The target is a carbohydrate sulfotransferase from the copepod Tigriopus californicus, and the sequence shown may be only one domain of it. Enzymes of this family transfer sulfate groups onto sugar chains. The binder is a nanobody, a single antibody domain that reaches its target mainly through three loops, CDR1, CDR2 and CDR3. Every structure and every binding outcome here comes from a prediction model; none is a laboratory measurement.

Target sequence: MLDLSRRAEELPENAFKMIFVRHPLKRLVSAYVEKFVKTQEKNFIQPLKEFIRNQNAETLEINFPIFIKFVIHEMQRYRLSYGTHHWIPYTSLCQICQTRLDFIGHLETLNEDAELLIELFPKLKKFIPTKRNNISDQTLHNTALHNDPNQTQNYFSQLDNKTRQDLLLIYKLDCSIFGYDCNEFW

Starting binder sequence: QVQLVESGGGLVQTGGSLRLSCAASGRLTRSAIIGWFRQAPGKEREFVSSIIWGSGDTFYANSVKGRFTISRDNAKNTVYLQMNSLKAEDTAVYYCAASYTYGASLGNPEYYNYWGQGTQVTVSS

Co-folded model of the target and the binder:
């Protein structure tokens, strides 16, 4: 999330506000893989294991369906954990729905959206960095593997219909406002 | 920059139908909002309907729900407003508008950056 404002509550009413976002369901997969498969830091793992114990489960195994049920539980119960800001809907993370956003950009089309931003608001040109070499060939290759639509579909195909419906309801506003088709991975 | 061109207005009898088109030239982001507004003589411009470009989600003013349908064609960069069961009260100049912003009210014209020239719709008894 890019926010040029450091003190939003102190800014004039006409202060410029913008955000750059990515597909909510890809963001969920990315958070799961990075935090619960790769790094597995204790602060991320413990709340999920407590959730599993409270479900009277026969095993404490972490998998994608149980991670999604945990996310649903957090959002429906407002029981936030250390890592929740990595996957919480953007419209729940801040008061975006209660304030004006002057521009919404998308990481999937970052360069084109940055060009449009400068075209629409030329005074911002000096604040918008040139998007070059922020993604190396190795990083771009790794990003392409994580952004593989088949990989994302493989994760979401594991969910039963009720879990799918509960999840889509929680992310409905993000999907709508930020212009994503959140049914595309089934 | 986006340019918007409306078409499809005209004269129609009460109970009739019209389809308005709004052709956009230039890039629409996935979160861009395309809206229809209308203005009768001596009145303020009022919200009719809007669609979010990428998601296809739609919104309607209460006065047109069930009678008007907004839709989009991504390949033609065009938004349509199908107006059915037209009433005399629907007589107005209809404007297409585009916004790359988000605000508390999608019905507020101040949140729309770009406007078309308008097309006249006249519903006669």
């Amino acid at each position: 999330m890019l926010d040029l404002s450091r003190r939003a509550e102190e800014l004039p009413e006409n202060a410029f506000k913008m955000i750059f976002v990515r597909h909510p369901l890809k963001r969920l997969v990315s958070a799961y893989v990075e935090k619960f498969v790769k790094t597995q830091e204790k602060n991320f793992i413990q709340p999920l294991k407590e959730f599993i114990r409270n479900q009277n489960a026969e095993t404490l195994e972490i998998n994608f369906p149980i991670f999604i049920k945990f996310v649903i539980h957090e959002m429906q119960r407002y029981r936030l954990s250390y890592g929740t800001h990595h996957w919480i809907p953007y419209t729940s993370l801040c008061q975006i729905c209660q304030t004006r956003l002057d521009f919404i950009g998308h990481l999937e089309t970052l360069n084109e959206d940055a060009e449009l931003l400068i075209e629409l608001f030329p005074k911002l040109k000096k604040f918008i960095p040139t998007k070059r070499n922020n993604i190396s060939d190795q990083t771009l290759h790794n990003t392409a593997l994580h952004n593989d639509p088949n990989q994302t579909q493989n994760y979401f195909s594991q969910l039963d219909n009720k879990t799918r419906q509960d999840l889509l309801l929680i992310y409905k506003l993000d999907c709508s406002i930020f212009g994503y088709d959140c049914n595309e991975f089934w | 920059q986006v340019q918007l061109v409306e078409s499809g207005g005209g004269l129609v009898q009460t109970g009739g139908s019209l389809r308005l088109s709004c052709a956009a030239s230039g890039r629409l982001t996935r979160s861009a909002i395309i809206g229809w507004f209308r203005q009768a003589p001596g009145k303020e411009r009022e919200f009719v309907s809007s669609i979010i470009w990428g998601s296809g989600d739609t919104f309607y003013a209460n006065s047109v729900k069930g009678r008007f349908t907004i839709s989009r064609d991504n390949a033609k960069n065009t938004v349509y407003l199908q107006m059915n069961s037209l009433k005399a009260e629907d007589t107005a100049v209809y404007y297409c508008a585009a916004s790359y912003t988000y605000g508390a009210s999608l019905g507020n014209p101040e949140y729309y950056n770009y406007w078309g020239q308008g097309t006249q719709v006249t519903v006669s008894s």

Residues are numbered sequentially along each chain, not by an antibody scheme. The site on the target combines a stretch from Cys97 to Thr109, a helix carrying Glu112, Asp113, Leu116, Glu119 and Leu120, and a segment from Cys175 to Tyr180. It is mixed in character: acidic at Asp102, Glu112, Asp113 and Glu119, basic at Arg100, and greasy at Ile104, Leu116, Leu120, Ile177 and Phe178.

In the starting model, the binder's Arg27 and Arg30 (CDR1) meet Asp113 and the His106/Tyr180 area. Ser55 and Asp57 (CDR2) hydrogen-bond to Ser176. In CDR3, Tyr100 lies against Leu116 and Leu120, while Tyr102 contacts Leu101 and Ile177. Each variant below is compared with the parent, meaning the best design so far.

Is Gly103→Arg + Asn113→His, both in CDR3, likely to strengthen binding?

Result: Yes, the prediction favors it, and this variant becomes the parent. Gly103 has no steady contact with the target. Arg103 lies against the target's Arg100, an unfavorable pairing of like charges, but also forms a salt bridge with Asp102. That opposite-charge pairing may be what helps. His113 makes no steady contact, though the two substitutions are not tested apart.

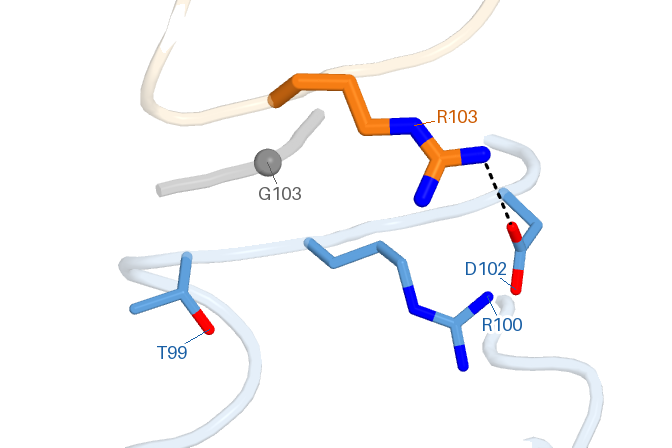
Close-up of Gly103→Arg, with the old side chain gray, the new one orange, and the target's Thr99, Arg100 and Asp102 blue. In every panel, a dashed line is a polar contact in that particular model; some don't hold up in repeat predictions, and the text doesn't count them.

Tell me whether the Arg27→Gln + Ser31→Thr variant, changed twice in CDR1, is predicted to gain or lose affinity for the target.

Result: It loses affinity, by a large predicted margin, and the parent stays. In the parent, Arg27 hydrogen-bonds to Thr109 and pairs with Asp113, while Ser31 rests on Ile104 and Phe178. The model settles on no reliable placement for the variant, so its new contacts cannot be read. A likely factor is charge: glutamine is neutral and cannot form a salt bridge with Asp113.

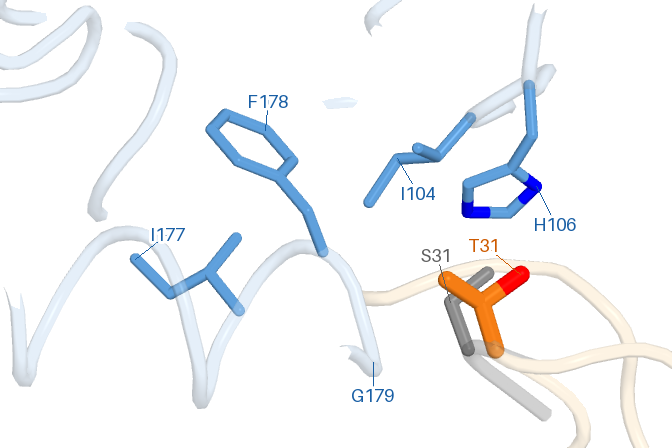
Close-up of Ser31→Thr, with the target's Ile104, His106, Ile177, Phe178 and Gly179.

Explain what Gly54→Arg (CDR2) + Tyr102→Ala + Arg103→Thr (both CDR3) is expected to do to the binding of the binder.

Result: It impairs binding severely in the prediction, so the parent is kept. Arg54 gains packing on Gly179, where glycine has only a marginal contact. Ala102 keeps Ile177 but gives up Gln98, Thr99 and the backbone hydrogen bond with Leu101. Thr103 loses the salt bridge with Asp102 and touches its neighbors only lightly. The small side chains at 102 and 103 probably leave too little contact, although the three effects cannot be separated.

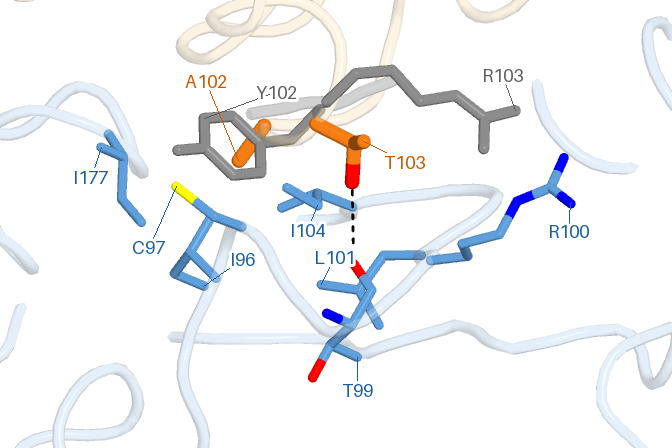
Close-up of Tyr102→Ala and Arg103→Thr, with the target's Ile96, Cys97, Thr99, Arg100, Leu101, Ile104 and Ile177.

I am working through a panel of designs and would appreciate your view: does Ser105→Gly + Leu106→Gly, in CDR3, make the binder stick better in the model?

Result: No, predicted binding gets worse, and the parent remains. Neither position steadily contacts the target before or after. Elsewhere, Tyr102 loses its packing on Gln98 and Thr99, while Thr101 gains a hydrogen bond to the backbone of Leu101. With losses and gains both present, the contacts do not settle the cause.

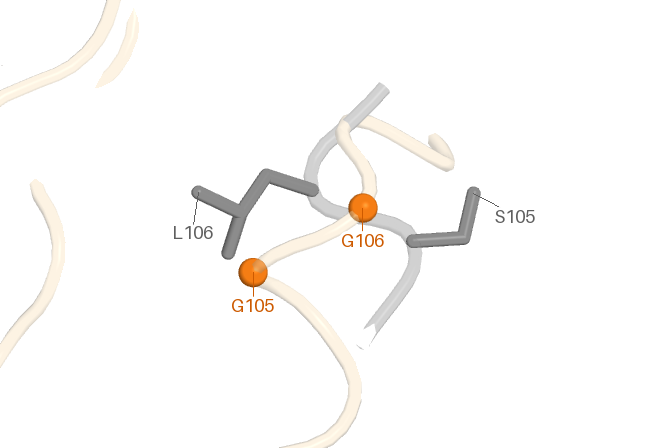
Close-up of Ser105→Gly and Leu106→Gly, with the old binder laid onto the new pose and no target residue close enough to be drawn.

Would it be possible for you to tell me how predicted binding shifts, if at all, with the Leu106→Gly + Tyr111→Asp variant, again in CDR3?

Result: It shifts downward, and the parent is unchanged. Both positions lack steady target contacts, old side chains and new alike. The visible loss is in CDR2: Ser55 no longer hydrogen-bonds to the backbone of Ser176 or packs there. Losing that polar contact may account for part of the drop, but the model does not show how changes in CDR3 bring it about.

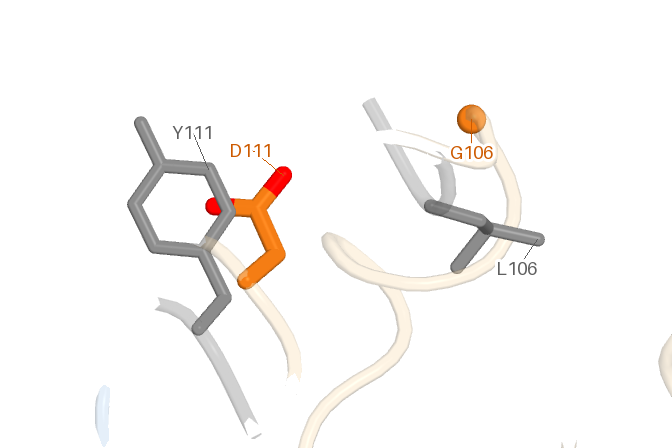
Close-up of Tyr111→Asp and Leu106→Gly, with no target residue close enough to be drawn.

Had the parent carried Ala104→Glu + Leu106→Gly + Tyr111→Asp, all in CDR3, would the binder be expected to hold the target more firmly?

Result: Yes, more firmly, and this variant becomes the new parent. It is the previous pair plus one substitution, so the comparison points to Glu104 as the helpful addition in that company. Yet Glu104 makes the same listed contacts as Ala104: a backbone hydrogen bond with Thr99 and packing on it. Tyr114 also gains a hydrogen bond to Glu119. What the acidic group itself contributes is not visible in the contacts.

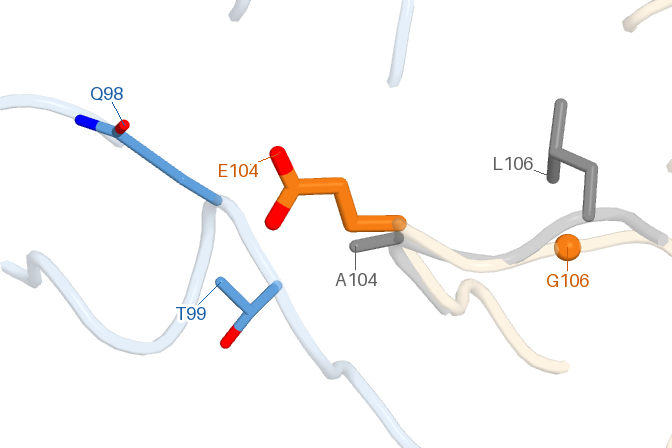
Close-up of Ala104→Glu and Leu106→Gly, with the target's Gln98 and Thr99.

Is Arg30→Lys (CDR1) + Thr101→Asp + Tyr102→Phe (both CDR3) likely to strengthen binding?

Result: No, it probably weakens it greatly, and the parent holds. Lys30 keeps Arg30's packing on His106, Gly179 and Tyr180. Thr101's side chain hydrogen-bonds to the backbone of Asp102; Asp101 only packs there, placing acid beside acid, which is a plausible penalty. Phe102 stays on Ile177 but loses Thr99 and the backbone bond with Leu101. The salt bridge between Arg103 and Asp102 goes too, and the blame remains shared.

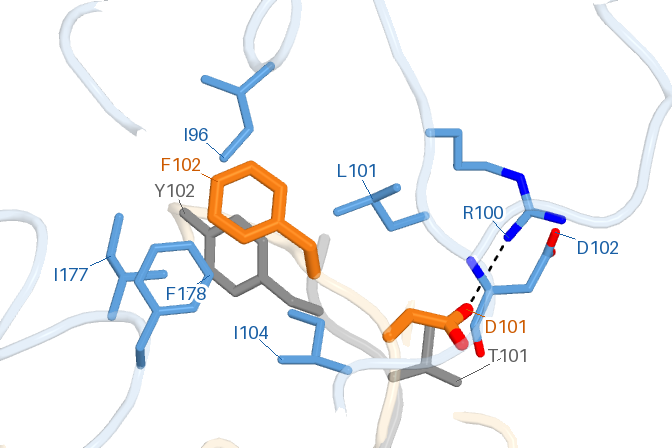
Close-up of Tyr102→Phe and Thr101→Asp, with the target's Ile96, Arg100, Leu101, Asp102, Ile104, Ile177 and Phe178.

Tell me whether the Thr29→Leu (CDR1) + Ser55→Pro (CDR2) variant is predicted to gain or lose affinity for the target.

Result: It loses affinity, again by a wide predicted margin, leaving the parent in place. Leu29 does pick up greasy packing on Leu116, where Thr29 makes only faint contact. Pro55 still rests on Gly179 but loses the side-chain hydrogen bond to the backbone of Ser176. Proline's side chain has no polar group to replace that bond, which probably matters. Tyr114 also drops its hydrogen bond to Glu119.

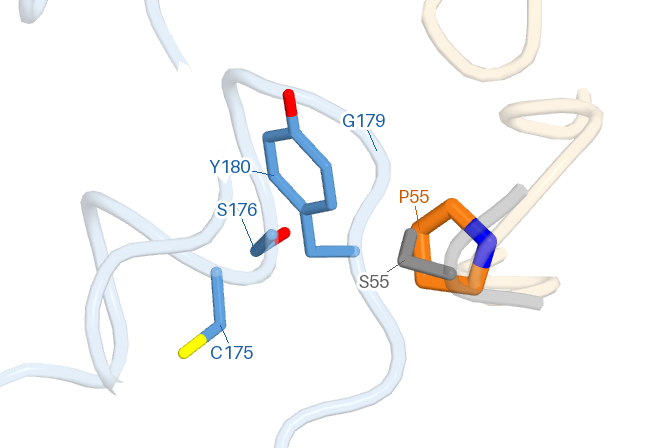
Close-up of Ser55→Pro, with the target's Cys175, Ser176, Gly179 and Tyr180.

Explain what Ser31→Asn (CDR1) + Asp57→Tyr (CDR2) + Glu104→Arg (CDR3) is expected to do to the binding of the binder.

Result: It impairs predicted binding, and the parent stays. Asn31 gains a hydrogen bond to the backbone of Ile104 and packing on His106, but leaves Phe178. Tyr57 still packs on Ser176 without Asp57's hydrogen bond. Arg104 moves to Gln98 and loses the backbone bond with Thr99. Arg27, itself unaltered, loses its salt bridge with Asp113; this missing charge pair may be costly, though three substitutions act at once.

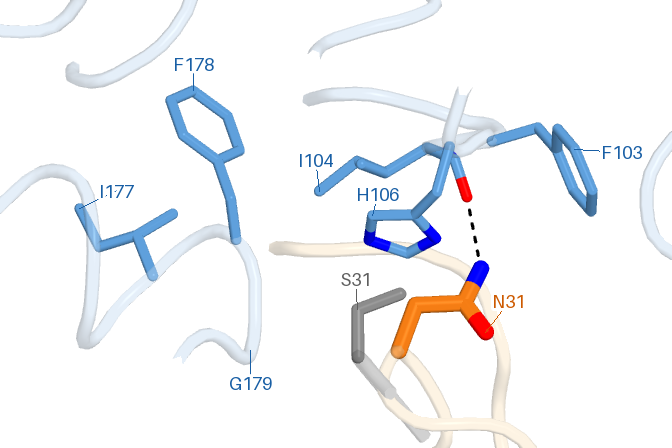
Close-up of Ser31→Asn, with the target's Phe103, Ile104, His106, Ile177, Phe178 and Gly179.

Here is another from the panel, and your view would be welcome: does Arg27→Ile (CDR1) + Gly54→Thr (CDR2) + Glu104→Tyr (CDR3) make the binder stick better in the model?

Result: No, predicted binding becomes much worse, and the parent is retained. The model cannot place this variant reliably, so no new contacts can be described. At stake are Arg27's links to Thr109 and Asp113, and Glu104's contacts with Thr99; Gly54 has little to lose. Isoleucine carries no charge to pair with Asp113, a probable contributor but not an isolated one.

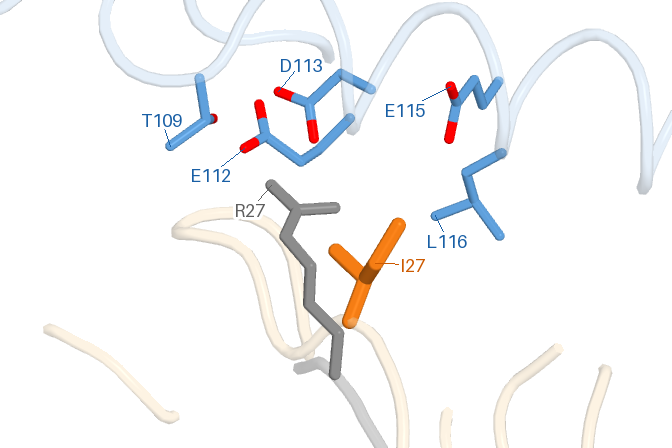
Close-up of Arg27→Ile, with the target's Thr109, Glu112, Asp113, Glu115 and Leu116.

Can you tell me how predicted binding shifts, if at all, with the Ile52→Val + Ser55→Pro (both CDR2) + Tyr100→Leu (CDR3) variant?

Result: It shifts sharply downward, so the parent is not replaced. Val52 keeps only a light touch on Gly179. Pro55 again lacks the bond to Ser176's backbone, and Asp57 loses its contacts with Ser176 as well. Leu100 is greasy like the surface it faces, but merely grazes Leu116 and Leu120, where Tyr100 packs firmly. Its smaller, non-aromatic side chain probably covers less of that patch.

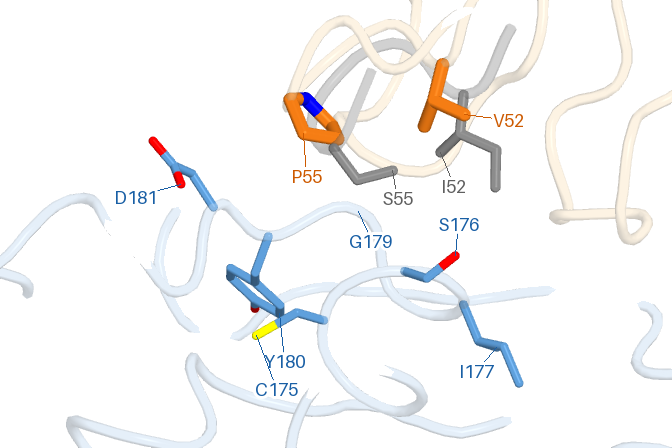
Close-up of Ser55→Pro and Ile52→Val, with the target's Cys175, Ser176, Ile177, Gly179, Tyr180 and Asp181.

Had the parent carried Thr101→Val + Glu104→Pro + His113→Tyr, all in CDR3, would the binder be expected to hold on more firmly?

Result: No, less firmly, and the parent carries on. Val101 packs on Arg100 and Asp102, but its nonpolar side chain cannot keep Thr101's hydrogen bond to the backbone of Asp102, a likely cost. Pro104 packs on Gln98 and Thr99 without the backbone bond to Thr99. Tyr113 touches Leu120 only lightly, where His113 packs. Asp111 gains a salt bridge with Arg100, evidently not enough to compensate in the prediction.

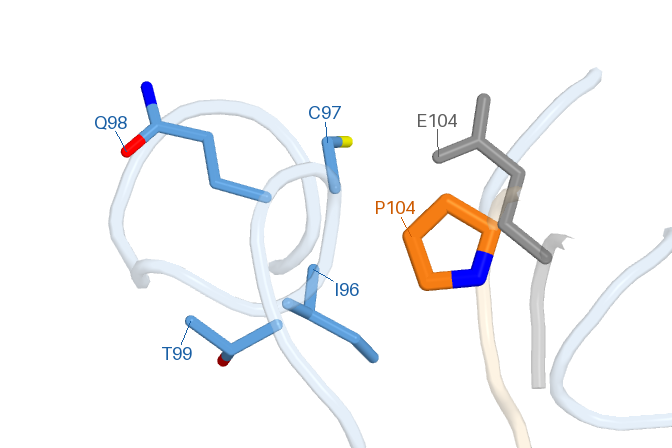
Close-up of Glu104→Pro, with the target's Ile96, Cys97, Gln98 and Thr99.

Is Ser105→Gly + Gly107→Ser + Asn108→Leu, a triple substitution in CDR3, likely to strengthen binding?

Result: Yes, the model expects it to, and the variant becomes the parent. None of these positions steadily contacts the target before or after. Thr101 gains packing on Asp102, yet Tyr102 loses Thr99 and Arg103 loses its salt bridge with Asp102. The contacts therefore do not explain the gain. An effect on the loop's own shape is possible but not shown.

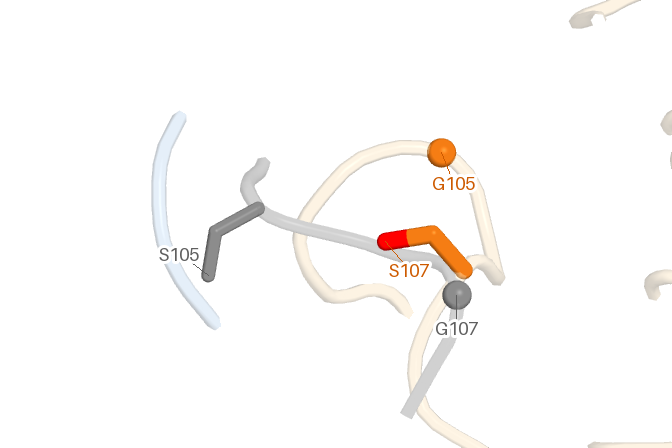
Close-up of Ser105→Gly and Gly107→Ser, with the old binder laid onto the new pose and no target residue close enough to be drawn.

Tell me whether the Arg30→Met (CDR1) + Arg103→Thr (CDR3) variant is predicted to gain or lose affinity for the target.

Result: It loses a great deal of predicted affinity, and the parent stays. Met30 keeps His106 and Tyr180 but not Gly179. Thr103 has no steady contact, where Arg103 packs on Arg100 despite their like charges. In CDR2, Ser55 and Asp57 both lose their side-chain hydrogen bonds to Ser176. Those lost polar contacts probably contribute, whichever substitution sets them off.

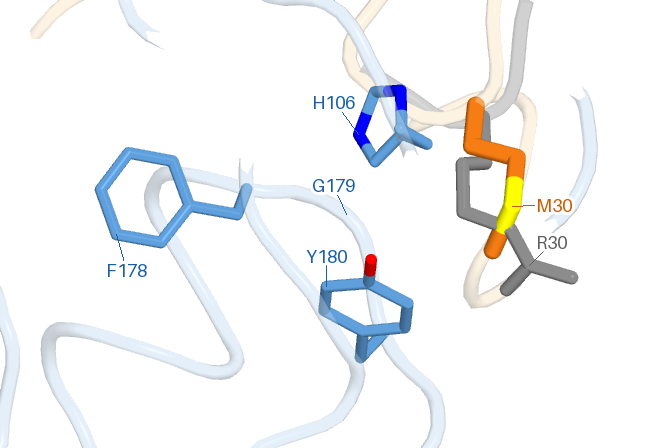
Close-up of Arg30→Met, with the target's His106, Phe178, Gly179 and Tyr180.

Explain what Arg27→Lys (CDR1) + Gly54→Met (CDR2) + Tyr102→Arg (CDR3) is expected to do to the binding of the binder.

Result: It impairs binding strongly in the prediction, leaving the parent as it was. Lys27 keeps the positive charge but finds no steady contact, so charge alone does not preserve Arg27's role. Met54 gains packing on Gly179. Arg102 keeps the backbone bond with Leu101 and adds a hydrogen bond to the backbone of Ile177, but trades packing on Ile177 for Ile104. A charged side chain is probably a poor match for this greasy spot.

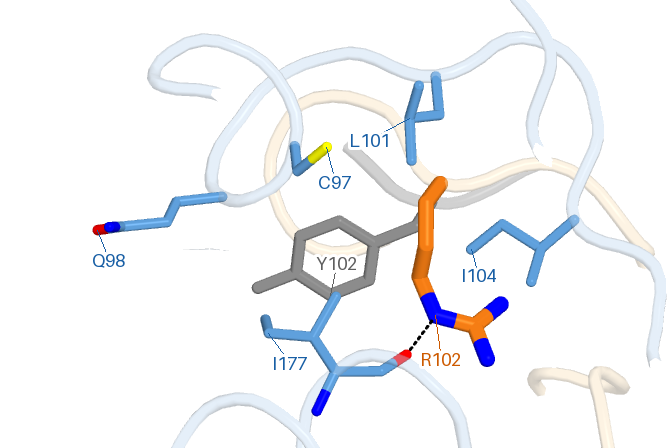
Close-up of Tyr102→Arg, with the target's Cys97, Gln98, Leu101, Ile104 and Ile177.

One more design for your opinion: does Arg27→Gly (CDR1) + Ser55→Glu (CDR2) + Arg103→Trp (CDR3) make the binder stick better in the model?

Result: No, it makes predicted binding far worse, and the parent survives. No trustworthy placement emerges, so the new side chains' contacts are unknown. The parent relies here on Arg27 at Thr109 and Asp113, Ser55 at Ser176 and Gly179, and Arg103 at Arg100. Glycine has no side chain with which to reach Asp113, one plausible reason among three changes.

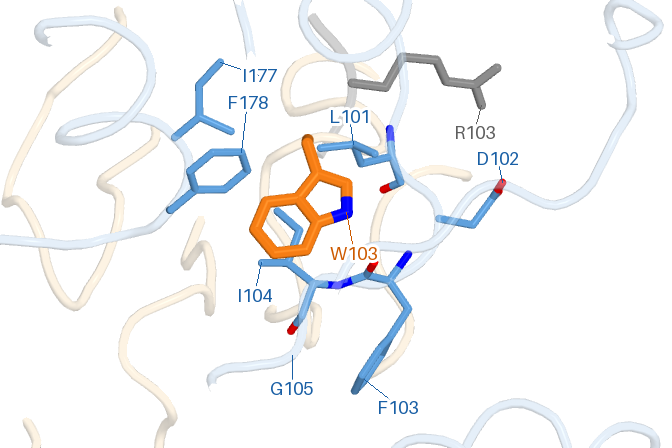
Close-up of Arg103→Trp, with the variant laid onto the earlier design's pose and the target's Leu101, Asp102, Phe103, Ile104, Gly105, Ile177 and Phe178.

How, if at all, would you expect predicted binding to shift with the Ile52→Val (CDR2) + Tyr100→Ser (CDR3) variant?

Result: It shifts far downward, and the parent stands. Val52 still makes light contact with Ser176 and Gly179. Ser100 loses Leu116 and only brushes Leu120; a small polar side chain is a poor substitute for an aromatic ring on this greasy patch. Ser55 also loses its bond to Ser176's backbone, and Tyr102 its backbone bond with Leu101.

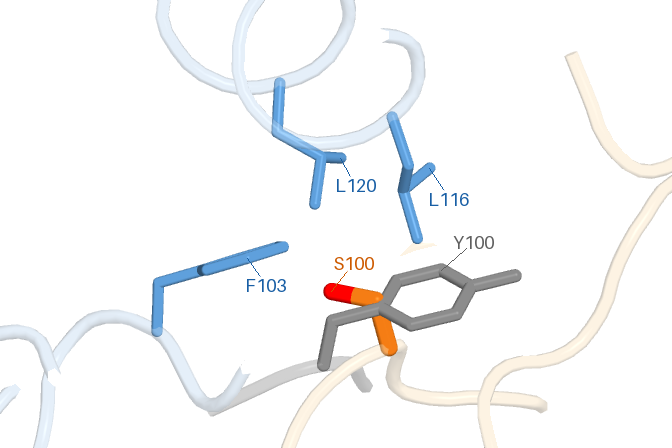
Close-up of Tyr100→Ser, with the target's Phe103, Leu116 and Leu120.

The best design overall is the parent left standing: the start plus Gly103→Arg, Ala104→Glu, Ser105→Gly, Leu106→Gly, Gly107→Ser, Asn108→Leu, Tyr111→Asp and Asn113→His. It is predicted to bind far better than the start.

Final binder sequence: QVQLVESGGGLVQTGGSLRLSCAASGRLTRSAIIGWFRQAPGKEREFVSSIIWGSGDTFYANSVKGRFTISRDNAKNTVYLQMNSLKAEDTAVYYCAASYTYREGGSLPEDYHYWGQGTQVTVSS

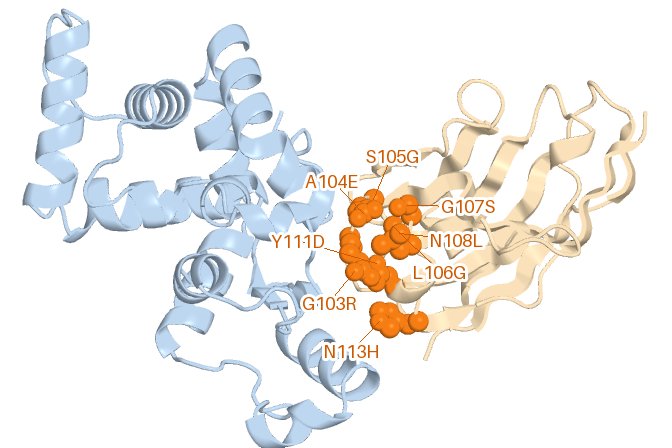
The whole final complex, with the target pale blue, the binder pale orange, and the side chains that differ from the start shown as orange spheres.

What does this target want from a binder? The predictions favor arginine at 27, facing Asp113 and Thr109: glutamine, isoleucine, lysine and glycine all appear in much weaker variants, though always with other substitutions. They favor a small polar side chain at 55, able to hydrogen-bond to Ser176's backbone; proline and glutamate both accompany large losses. Asp57 supports the same spot.

In CDR3, they favor a large aromatic side chain at 100 against Leu116 and Leu120, and tyrosine at 102 beside Ile177. Thr101 suits Asp102 through its hydrogen bond, which neither aspartate nor valine keeps. Arginine at 103 is favored over glycine, threonine and tryptophan in the combinations tried, even though its salt bridge with Asp102 is absent from the final model. Glutamate at 104 has the clearest individual support, for reasons the contacts leave open.

Avoid removing charge at 27, shrinking the side chain at 100, or giving up the polar contact at 55. Added packing at 29 or 54 does not rescue any variant here. Finally, loop positions that never touch the target still matter: substitutions from 105 to 108 accompany both gains and losses, so they are best judged in combination.